Designing a nanobody against an EfeO-type cupredoxin-like domain

A leucine lay exposed on a beta strand, among neighbors rich in threonine. It belonged to our target, an EfeO-type cupredoxin-like domain-containing protein from Methylocystis echinoides.

The target sequence: MCDPAAASTTVVIEKFAFSPAEISAPVGARILFLNRDQAPHAVVGENVNGEVFHSQEHIEEDGTYSVELTTPGEIEFHCGVHSAMKGRITVSK

The binder was a nanobody of 113 residues, starting from: EVQLVESGGGVVQPGGSLRLSCVASRITISTKFMAWYRQTPGNQRDWLATINDGGITQYADSVKGRFTVSRDNAKNTVYLQMNSLRPEDTALYYCRDLLDSYWGQGTLVTVSS

Backbone model:
Amino acid sequence: MCDPAAASTTVVIEKFAFSPAEISAPVGARILFLNRDQAPHAVVGENVNGEVFHSQEHIEEDGTYSVELTTPGEIEFHCGVHSAMKGRITVSK
Amino acid sequence: EVQLVESGGGVVQPGGSLRLSCVASRITISTKFMAWYRQTPGNQRDWLATINDGGITQYADSVKGRFTVSRDNAKNTVYLQMNSLRPEDTALYYCRDLLDSYWGQGTLVTVSS
């Protein structure tokens, strides 16, 4: 079936931005962050109940961090080093 | 030890097509996010495309519409179909396991008249 599922499960970090910055994915999906910047980045995600994921302190150039989505709802995420970098994951049942 | 081995590189004219293969050994790719990169001398590796464990793909803008990544889990292989090749696509092409950060040794693609 060609139903829209999560259209992208890789979030590229480049030029101090997340791409895509807005993601829809079902429970059980894996989101992978890939840093293409020379500067290190971190990724921190929070829902209404608090922090749900936190990457290593420095995702270095070409480094990755991945997380499996386990709880439906909205997750706001940002770079732990560059807090103006933001994104959102909508996790569906 | 884990090995990713790329093949299918060669010399092709502008506008031509090539299909690259990446065969994995001692690692099962069905649960992995696999990616293709390329590198020109003096530059860092550029990400081109990713295919996740469920077959969902994503592409860099520079290759979107021209390159297609796919996988054949039964053959433990990832492919990169490259169409409408341009001289600026000349590079060493690498396969990568994004979850475990294994790299292949690369296959050379030269686009030249």

Every structure here was modelled, and every effect on binding was a computed judgment of the modelled interface, with nothing measured. Residues are numbered sequentially along each chain, without an antibody numbering scheme.

That leucine was the target's Leu32, and the binder's Phe33, Leu98 and Leu99 gathered around it. The binder's Trp47 rested on the target's Val12, Leu34 and Arg36, while CDR2 faced the stretch near the target's N-terminus. Each mutant was compared with the parent sequence, meaning the best design up to that point.

1. We began in the binder's CDR1, changing isoleucine 29 to valine at a position with no steady target contact. The mutant was predicted to bind more tightly and became the parent sequence. Valine made no steady contact either, so the contacts left the gain unexplained.

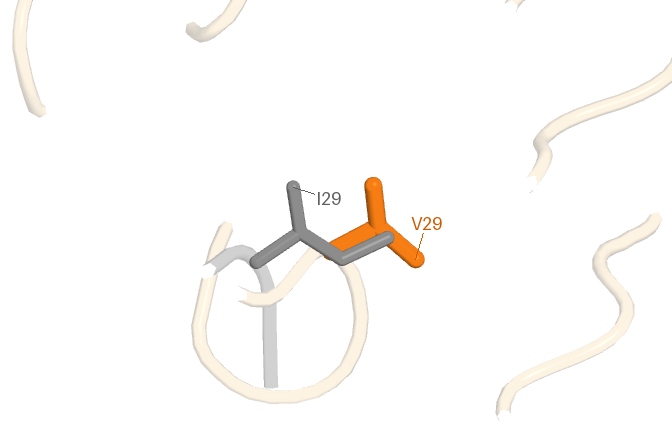
Isoleucine 29 to valine, with no target residue near enough to draw; close-ups show old side chains in gray, new ones in orange and target residues in blue. Here and below, any dashes link polar atoms that lie close in one sampled model; the text goes by what most predictions agree on, which may be fewer bonds.

2. In CDR3, the edit was arginine 96 to asparagine. The arginine had hydrogen-bonded to the backbone of the target's Asp62. This edit was predicted to weaken binding greatly, and no reliable pose emerged. Asparagine was probably too short to reach that backbone.

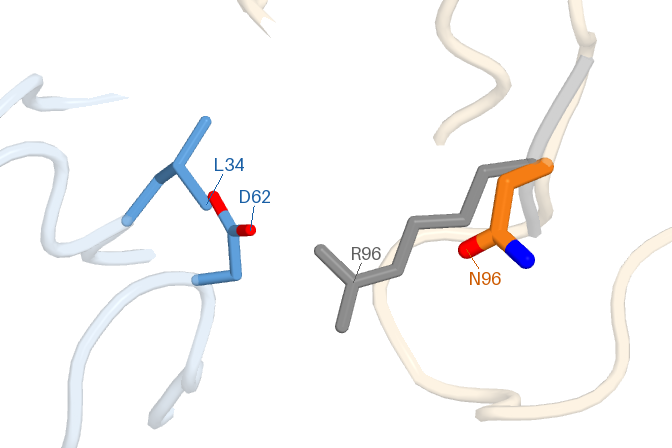
Arginine 96 to asparagine, overlaid on the parent's pose near target Leu34 and Asp62.

3. Also in CDR3 came leucine 98 to proline. The leucine had nestled against the target's Leu32 and Thr64, with its backbone hydrogen-bonded to Thr64. Affinity was expected to fall sharply, and the mutant could not be placed with confidence. Proline lacks an amide hydrogen and constrains the chain, so it may have disturbed both bonding and packing.

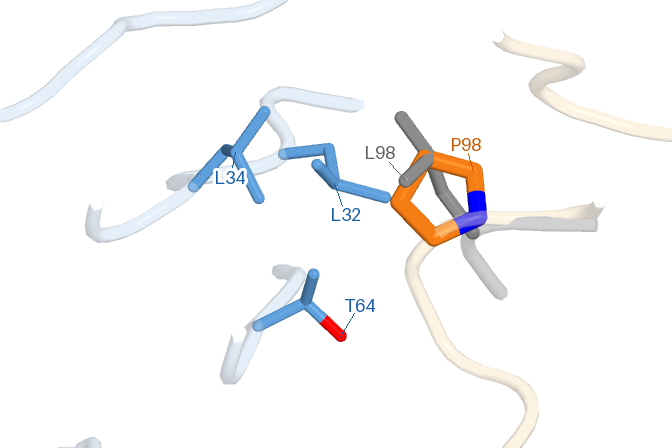
Leucine 98 to proline, overlaid on the parent's pose near target Leu32, Leu34 and Thr64.

4. This mutant combined phenylalanine 33 to serine in CDR1 with aspartate 53 to glutamate in CDR2. The ring had rested on the target's Thr10, Arg30 and Leu32, and the aspartate had hydrogen-bonded to its Ser8. The pair was computed to be highly unfavorable, leaving no dependable pose. Lost aromatic packing was a plausible cause, though the edits could not be separated.

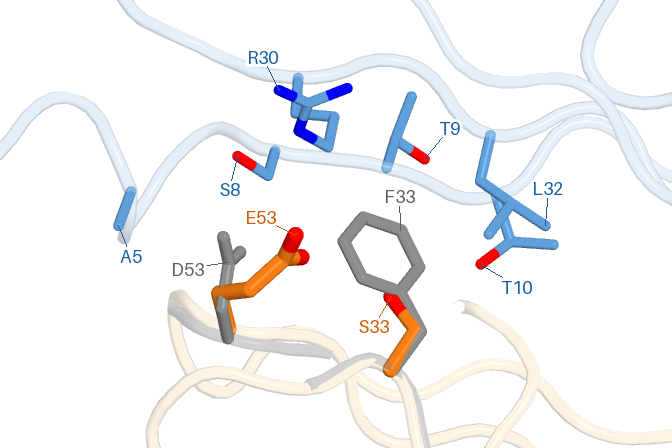
Phenylalanine 33 to serine and aspartate 53 to glutamate, overlaid near target Ser8, Thr10, Arg30 and Leu32.

5. Next was asparagine 52 to glutamine, in CDR2. The asparagine had touched the target's Ser8 and hydrogen-bonded to its backbone. The mutant was predicted to bind far more weakly, and its placement was uncertain. The longer amide perhaps did not fit the loop as it sat in this parent.

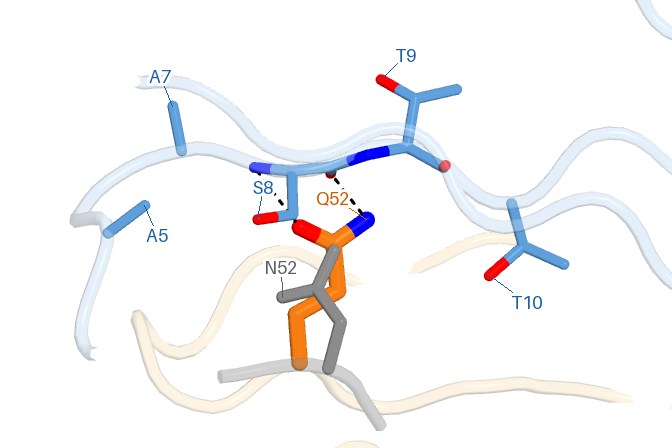
Asparagine 52 to glutamine beside target Ser8, Thr9 and Thr10.

6. Two CDR2 edits came together, threonine 50 to asparagine and aspartate 53 to valine. The threonine had only grazed the target's Thr10, while the aspartate had bonded to its Ser8. Together they were expected to reduce affinity severely, and no convincing complex formed. Valine's side chain cannot hydrogen-bond, but either edit could have been responsible.

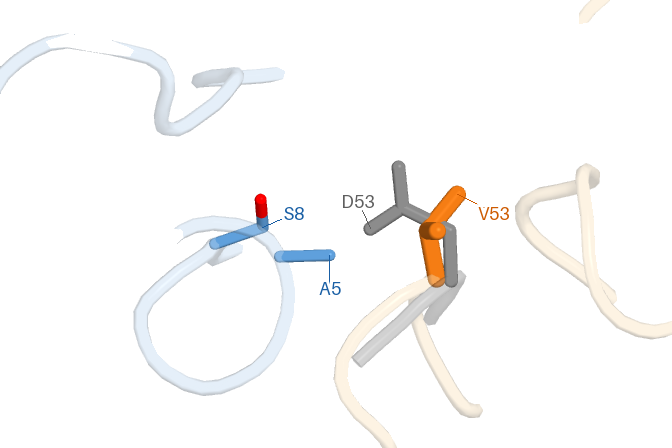
Aspartate 53 to valine, overlaid on the parent's pose near target Ala5 and Ser8.

7. We then saw asparagine 52 to serine with leucine 98 to isoleucine, at the binder's contacts with the target's Ser8 and with its Leu32 and Thr64. Much weaker binding was predicted, with no trustworthy pose. Serine has less reach and isoleucine branches closer to the backbone, so either might have spoiled the fit.

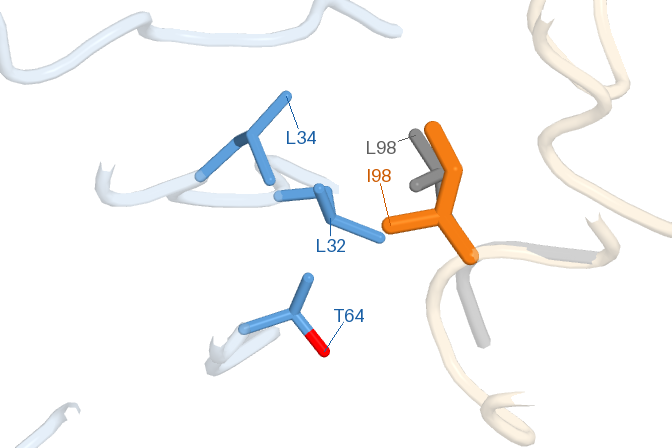
Leucine 98 to isoleucine, overlaid on the parent's pose near target Leu32, Leu34 and Thr64.

8. Glutamine 58 to tyrosine, in CDR2, was paired with arginine 96 to asparagine. The glutamine had hydrogen-bonded to the target's Thr9 and Thr10, and the arginine to the backbone of its Asp62. The combination was computed to be strongly unfavorable, and the pose was unresolved. The arginine edit had done as much alone, so this said little about tyrosine.

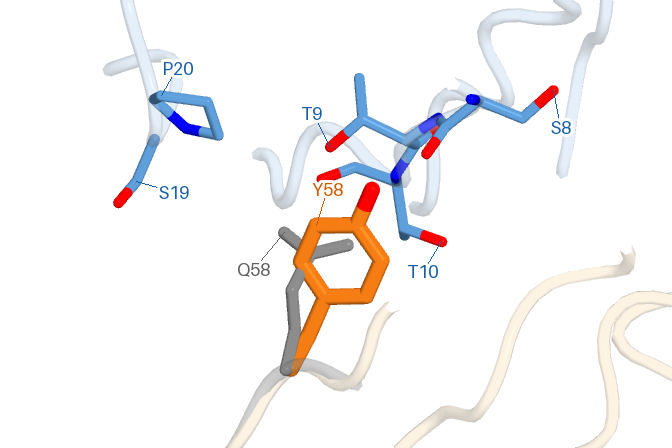
Glutamine 58 to tyrosine, overlaid on the parent's pose near target Thr9, Thr10 and Pro20.

9. Another pair joined lysine 32 to serine in CDR1 with isoleucine 56 to glycine in CDR2. The lysine had no steady partner, and the isoleucine had leaned on the target's Ala6. This mutant was predicted to bind much more tightly and became the parent sequence. Neither new residue held a steady contact, but the binder's Asn52 gained a hydrogen bond to the target's Thr10. Glycine may have let CDR2 settle differently, although neither edit was tested alone.

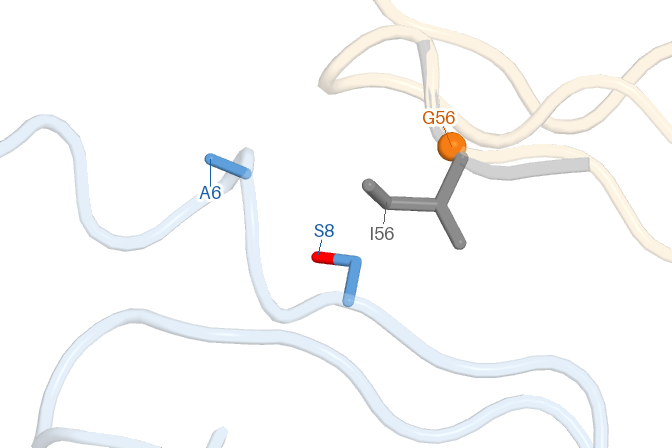
Isoleucine 56 to glycine beside target Ala6 and Ser8.

10. Back in CDR1, the edit was phenylalanine 33 to arginine. The ring now lay against the target's Ser8, Arg30 and Leu32. A steep drop in affinity was expected, and no reliable pose was found. Arginine probably suited the spot poorly, bringing positive charge near Arg30 and removing the ring from Leu32.

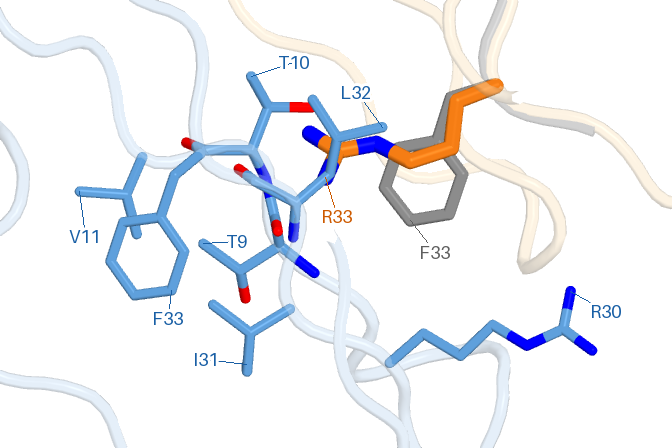
Binder phenylalanine 33 to arginine, overlaid on the parent's pose near target Thr9, Arg30 and Leu32.

11. Threonine 28 to aspartate in CDR1 accompanied glycine 54 to alanine in CDR2. The threonine had no steady contact, whereas the glycine had made a backbone-to-backbone hydrogen bond with the target's Ala5. These edits were predicted to weaken binding greatly. The aspartate found no steady partner, the alanine merely packed against Ala5, and the binder's Asn52 lost its bond to the target's Thr10. A shift in CDR2 seemed likely, though the aspartate may also have contributed.

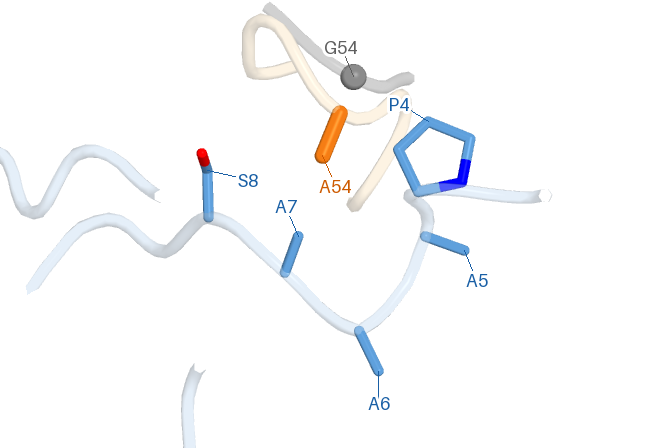
Glycine 54 to alanine beside target Ala5, Ala6 and Ser8.

12. Leucine 98 to glycine removed the binder side chain that had covered the target's Leu32 and Thr64. The edit was computed to be very unfavorable, with no settled pose. Glycine retains an amide hydrogen, so lost nonpolar packing or a looser loop was the likelier explanation.

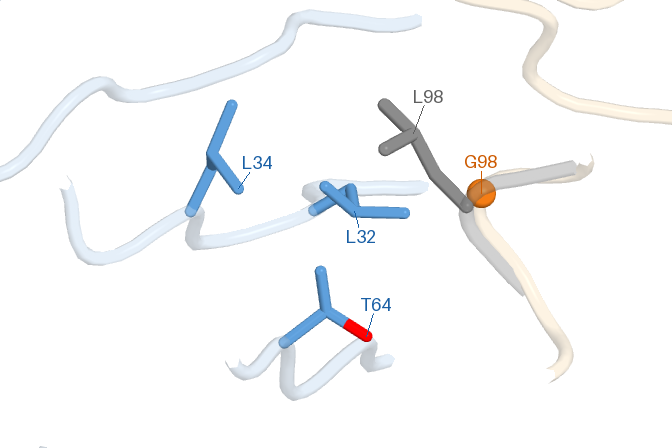
Leucine 98 to glycine, overlaid on the parent's pose near target Leu32, Leu34 and Thr64.

13. Asparagine 52 to glutamine returned in the newer parent, where the asparagine bonded to both the Ser8 backbone and Thr10 of the target. Predicted binding was about the same, and the parent sequence was kept. Glutamine gave up the backbone bond, but still bonded to Thr10 and packed against Ser8 and Thr9. The edits at binder positions 32 and 56 had apparently made the longer amide tolerable.

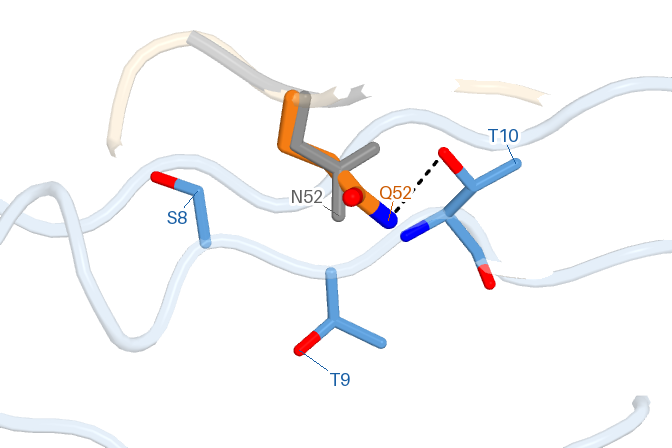
Asparagine 52 to glutamine beside target Ser8, Thr9 and Thr10.

14. Glycine 54 to phenylalanine came with leucine 98 to serine. The glycine had bonded to the target's Ala5, and the leucine had engaged its Leu32 and Thr64. The mutant was predicted to bind far more weakly. The new ring met the target's Ala29, while serine still touched Leu32 and kept the backbone bond to Thr64 without packing there. The binder's Asn52 traded the target's Ser8 and Thr10 for the Ala7 backbone, and the binder's Arg45 bonded to the target's Arg36. The interface seemed to have shifted, through either edit or both.

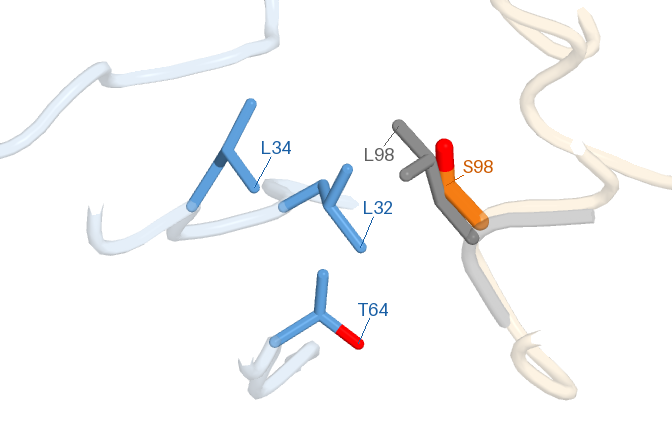
Leucine 98 to serine beside target Leu32, Leu34 and Thr64.

15. Glycine 54 to valine was a lone edit at the binder's backbone link to the target's Ala5. It was expected to reduce affinity. Valine packed against the target's Ser8, but the Ala5 link vanished, as did the bond from the binder's Asn52 to the target's Thr10. New contacts from the binder's Phe33 and Gln58, to the target's Thr9 and Thr10 respectively, apparently did not compensate.

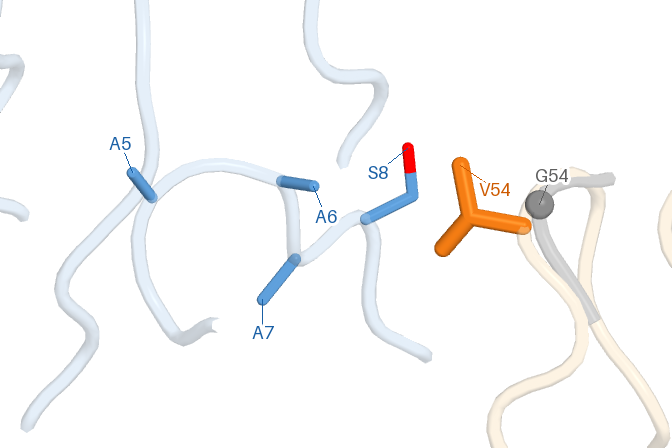
Glycine 54 to valine beside target Ala5, Ala6, Ala7 and Ser8.

16. Glycine 54 to serine put a small polar group at that same link to the target's Ala5. Weaker binding was predicted. Serine touched the target's Ala6 and Ser8 and hydrogen-bonded to Ser8, yet both the Ala5 link and the binder's Asn52 bond to Thr10 disappeared. This suggested that glycine allowed a loop shape worth more than the added contacts.

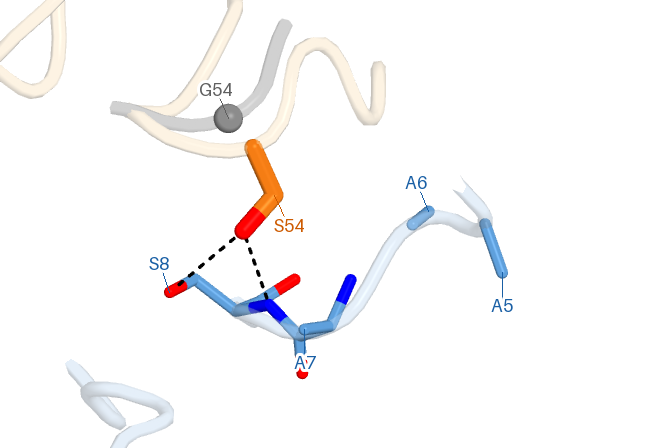
Glycine 54 to serine beside target Ala5, Ala6, Ala7 and Ser8.

17. Valine 29 to isoleucine, reverting a binder position without steady contacts, was combined with glycine 54 to valine at the link to the target's Ala5. The pair was computed to be unfavorable. Isoleucine stayed out of steady contact, valine just brushed the target's Ala7 and Ser8, and the binder's Asn52 again let go of Thr10. The glycine edit alone could have accounted for this.

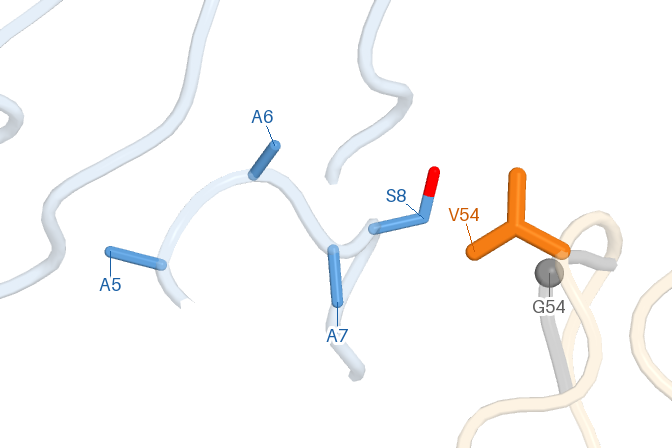
Glycine 54 to valine beside target Ala5, Ala6, Ala7 and Ser8.

18. In CDR2, threonine 50 to histidine changed a residue that had scarcely touched the target's Thr10. The edit was predicted to weaken binding drastically, and no credible pose remained. So light a contact explained little, though a ring may have been too bulky for the space.

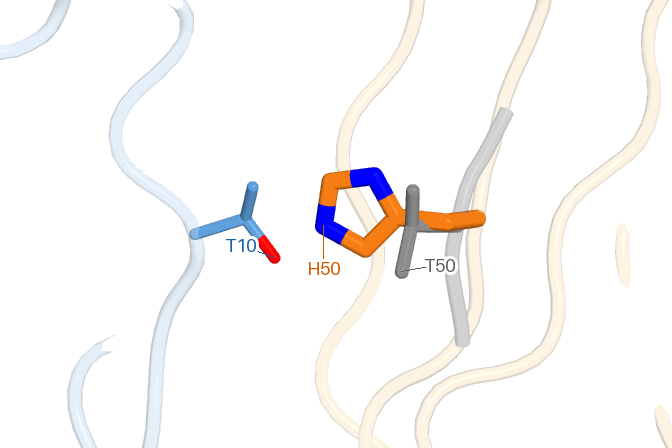
Threonine 50 to histidine, overlaid on the parent's pose near target Thr10.

19. Asparagine 52 to aspartate was joined by leucine 98 to isoleucine. The asparagine had bonded to the target's Ser8 and Thr10, and the leucine had engaged its Leu32 and Thr64. Affinity was expected to be greatly reduced, with no dependable placement. Aspartate lacks the amide's hydrogen-bond donor and isoleucine changes the packing shape, so either could have mattered.

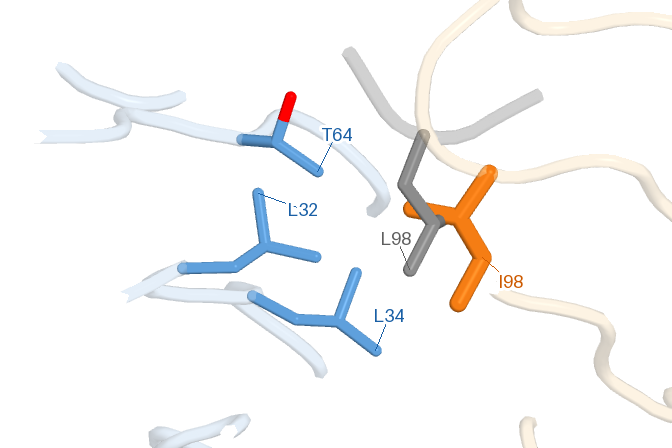
Leucine 98 to isoleucine, overlaid on the parent's pose near target Leu32, Leu34 and Thr64.

The best design overall was mutant 9, carrying isoleucine 29 to valine, lysine 32 to serine and isoleucine 56 to glycine. It was predicted to bind much more tightly than the start, with moderate confidence in its interface, although none of its new residues steadily touched the target.

The final sequence: EVQLVESGGGVVQPGGSLRLSCVASRITVSTSFMAWYRQTPGNQRDWLATINDGGGTQYADSVKGRFTVSRDNAKNTVYLQMNSLRPEDTALYYCRDLLDSYWGQGTLVTVSS

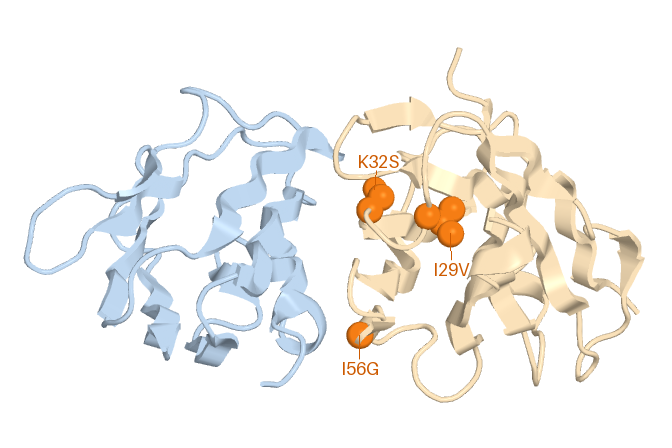
The final complex, with the target in pale blue, the binder in pale orange and the changed side chains as orange spheres.

So what did this target want? Over its Leu32, the predictions favored nonpolar side chains, namely the binder's aromatic Phe33 and its Leu98, whose backbone also bonded to the target's Thr64. They favored the long reach of the binder's Arg96 toward the target's Asp62 backbone. The binder's Leu99, Trp47 and Gln44, which bonded to the target's Arg36 and Glu61, also contributed contacts but were never varied.

Along the target's Ala5 to Thr10, the predictions favored a compact, polar CDR2, with a small Thr50, a neutral amide at 52 and glycine at 54. The binder's Asp53 and Gln58 supplied hydrogen bonds there but were never tested singly. Val29 was favored too, as were Ser32 and Gly56 as a pair. The binder changes to avoid, by these predictions, were arginine at 33, a ring at 50, a side chain at 54, a shortened residue at 96, and proline or glycine at 98.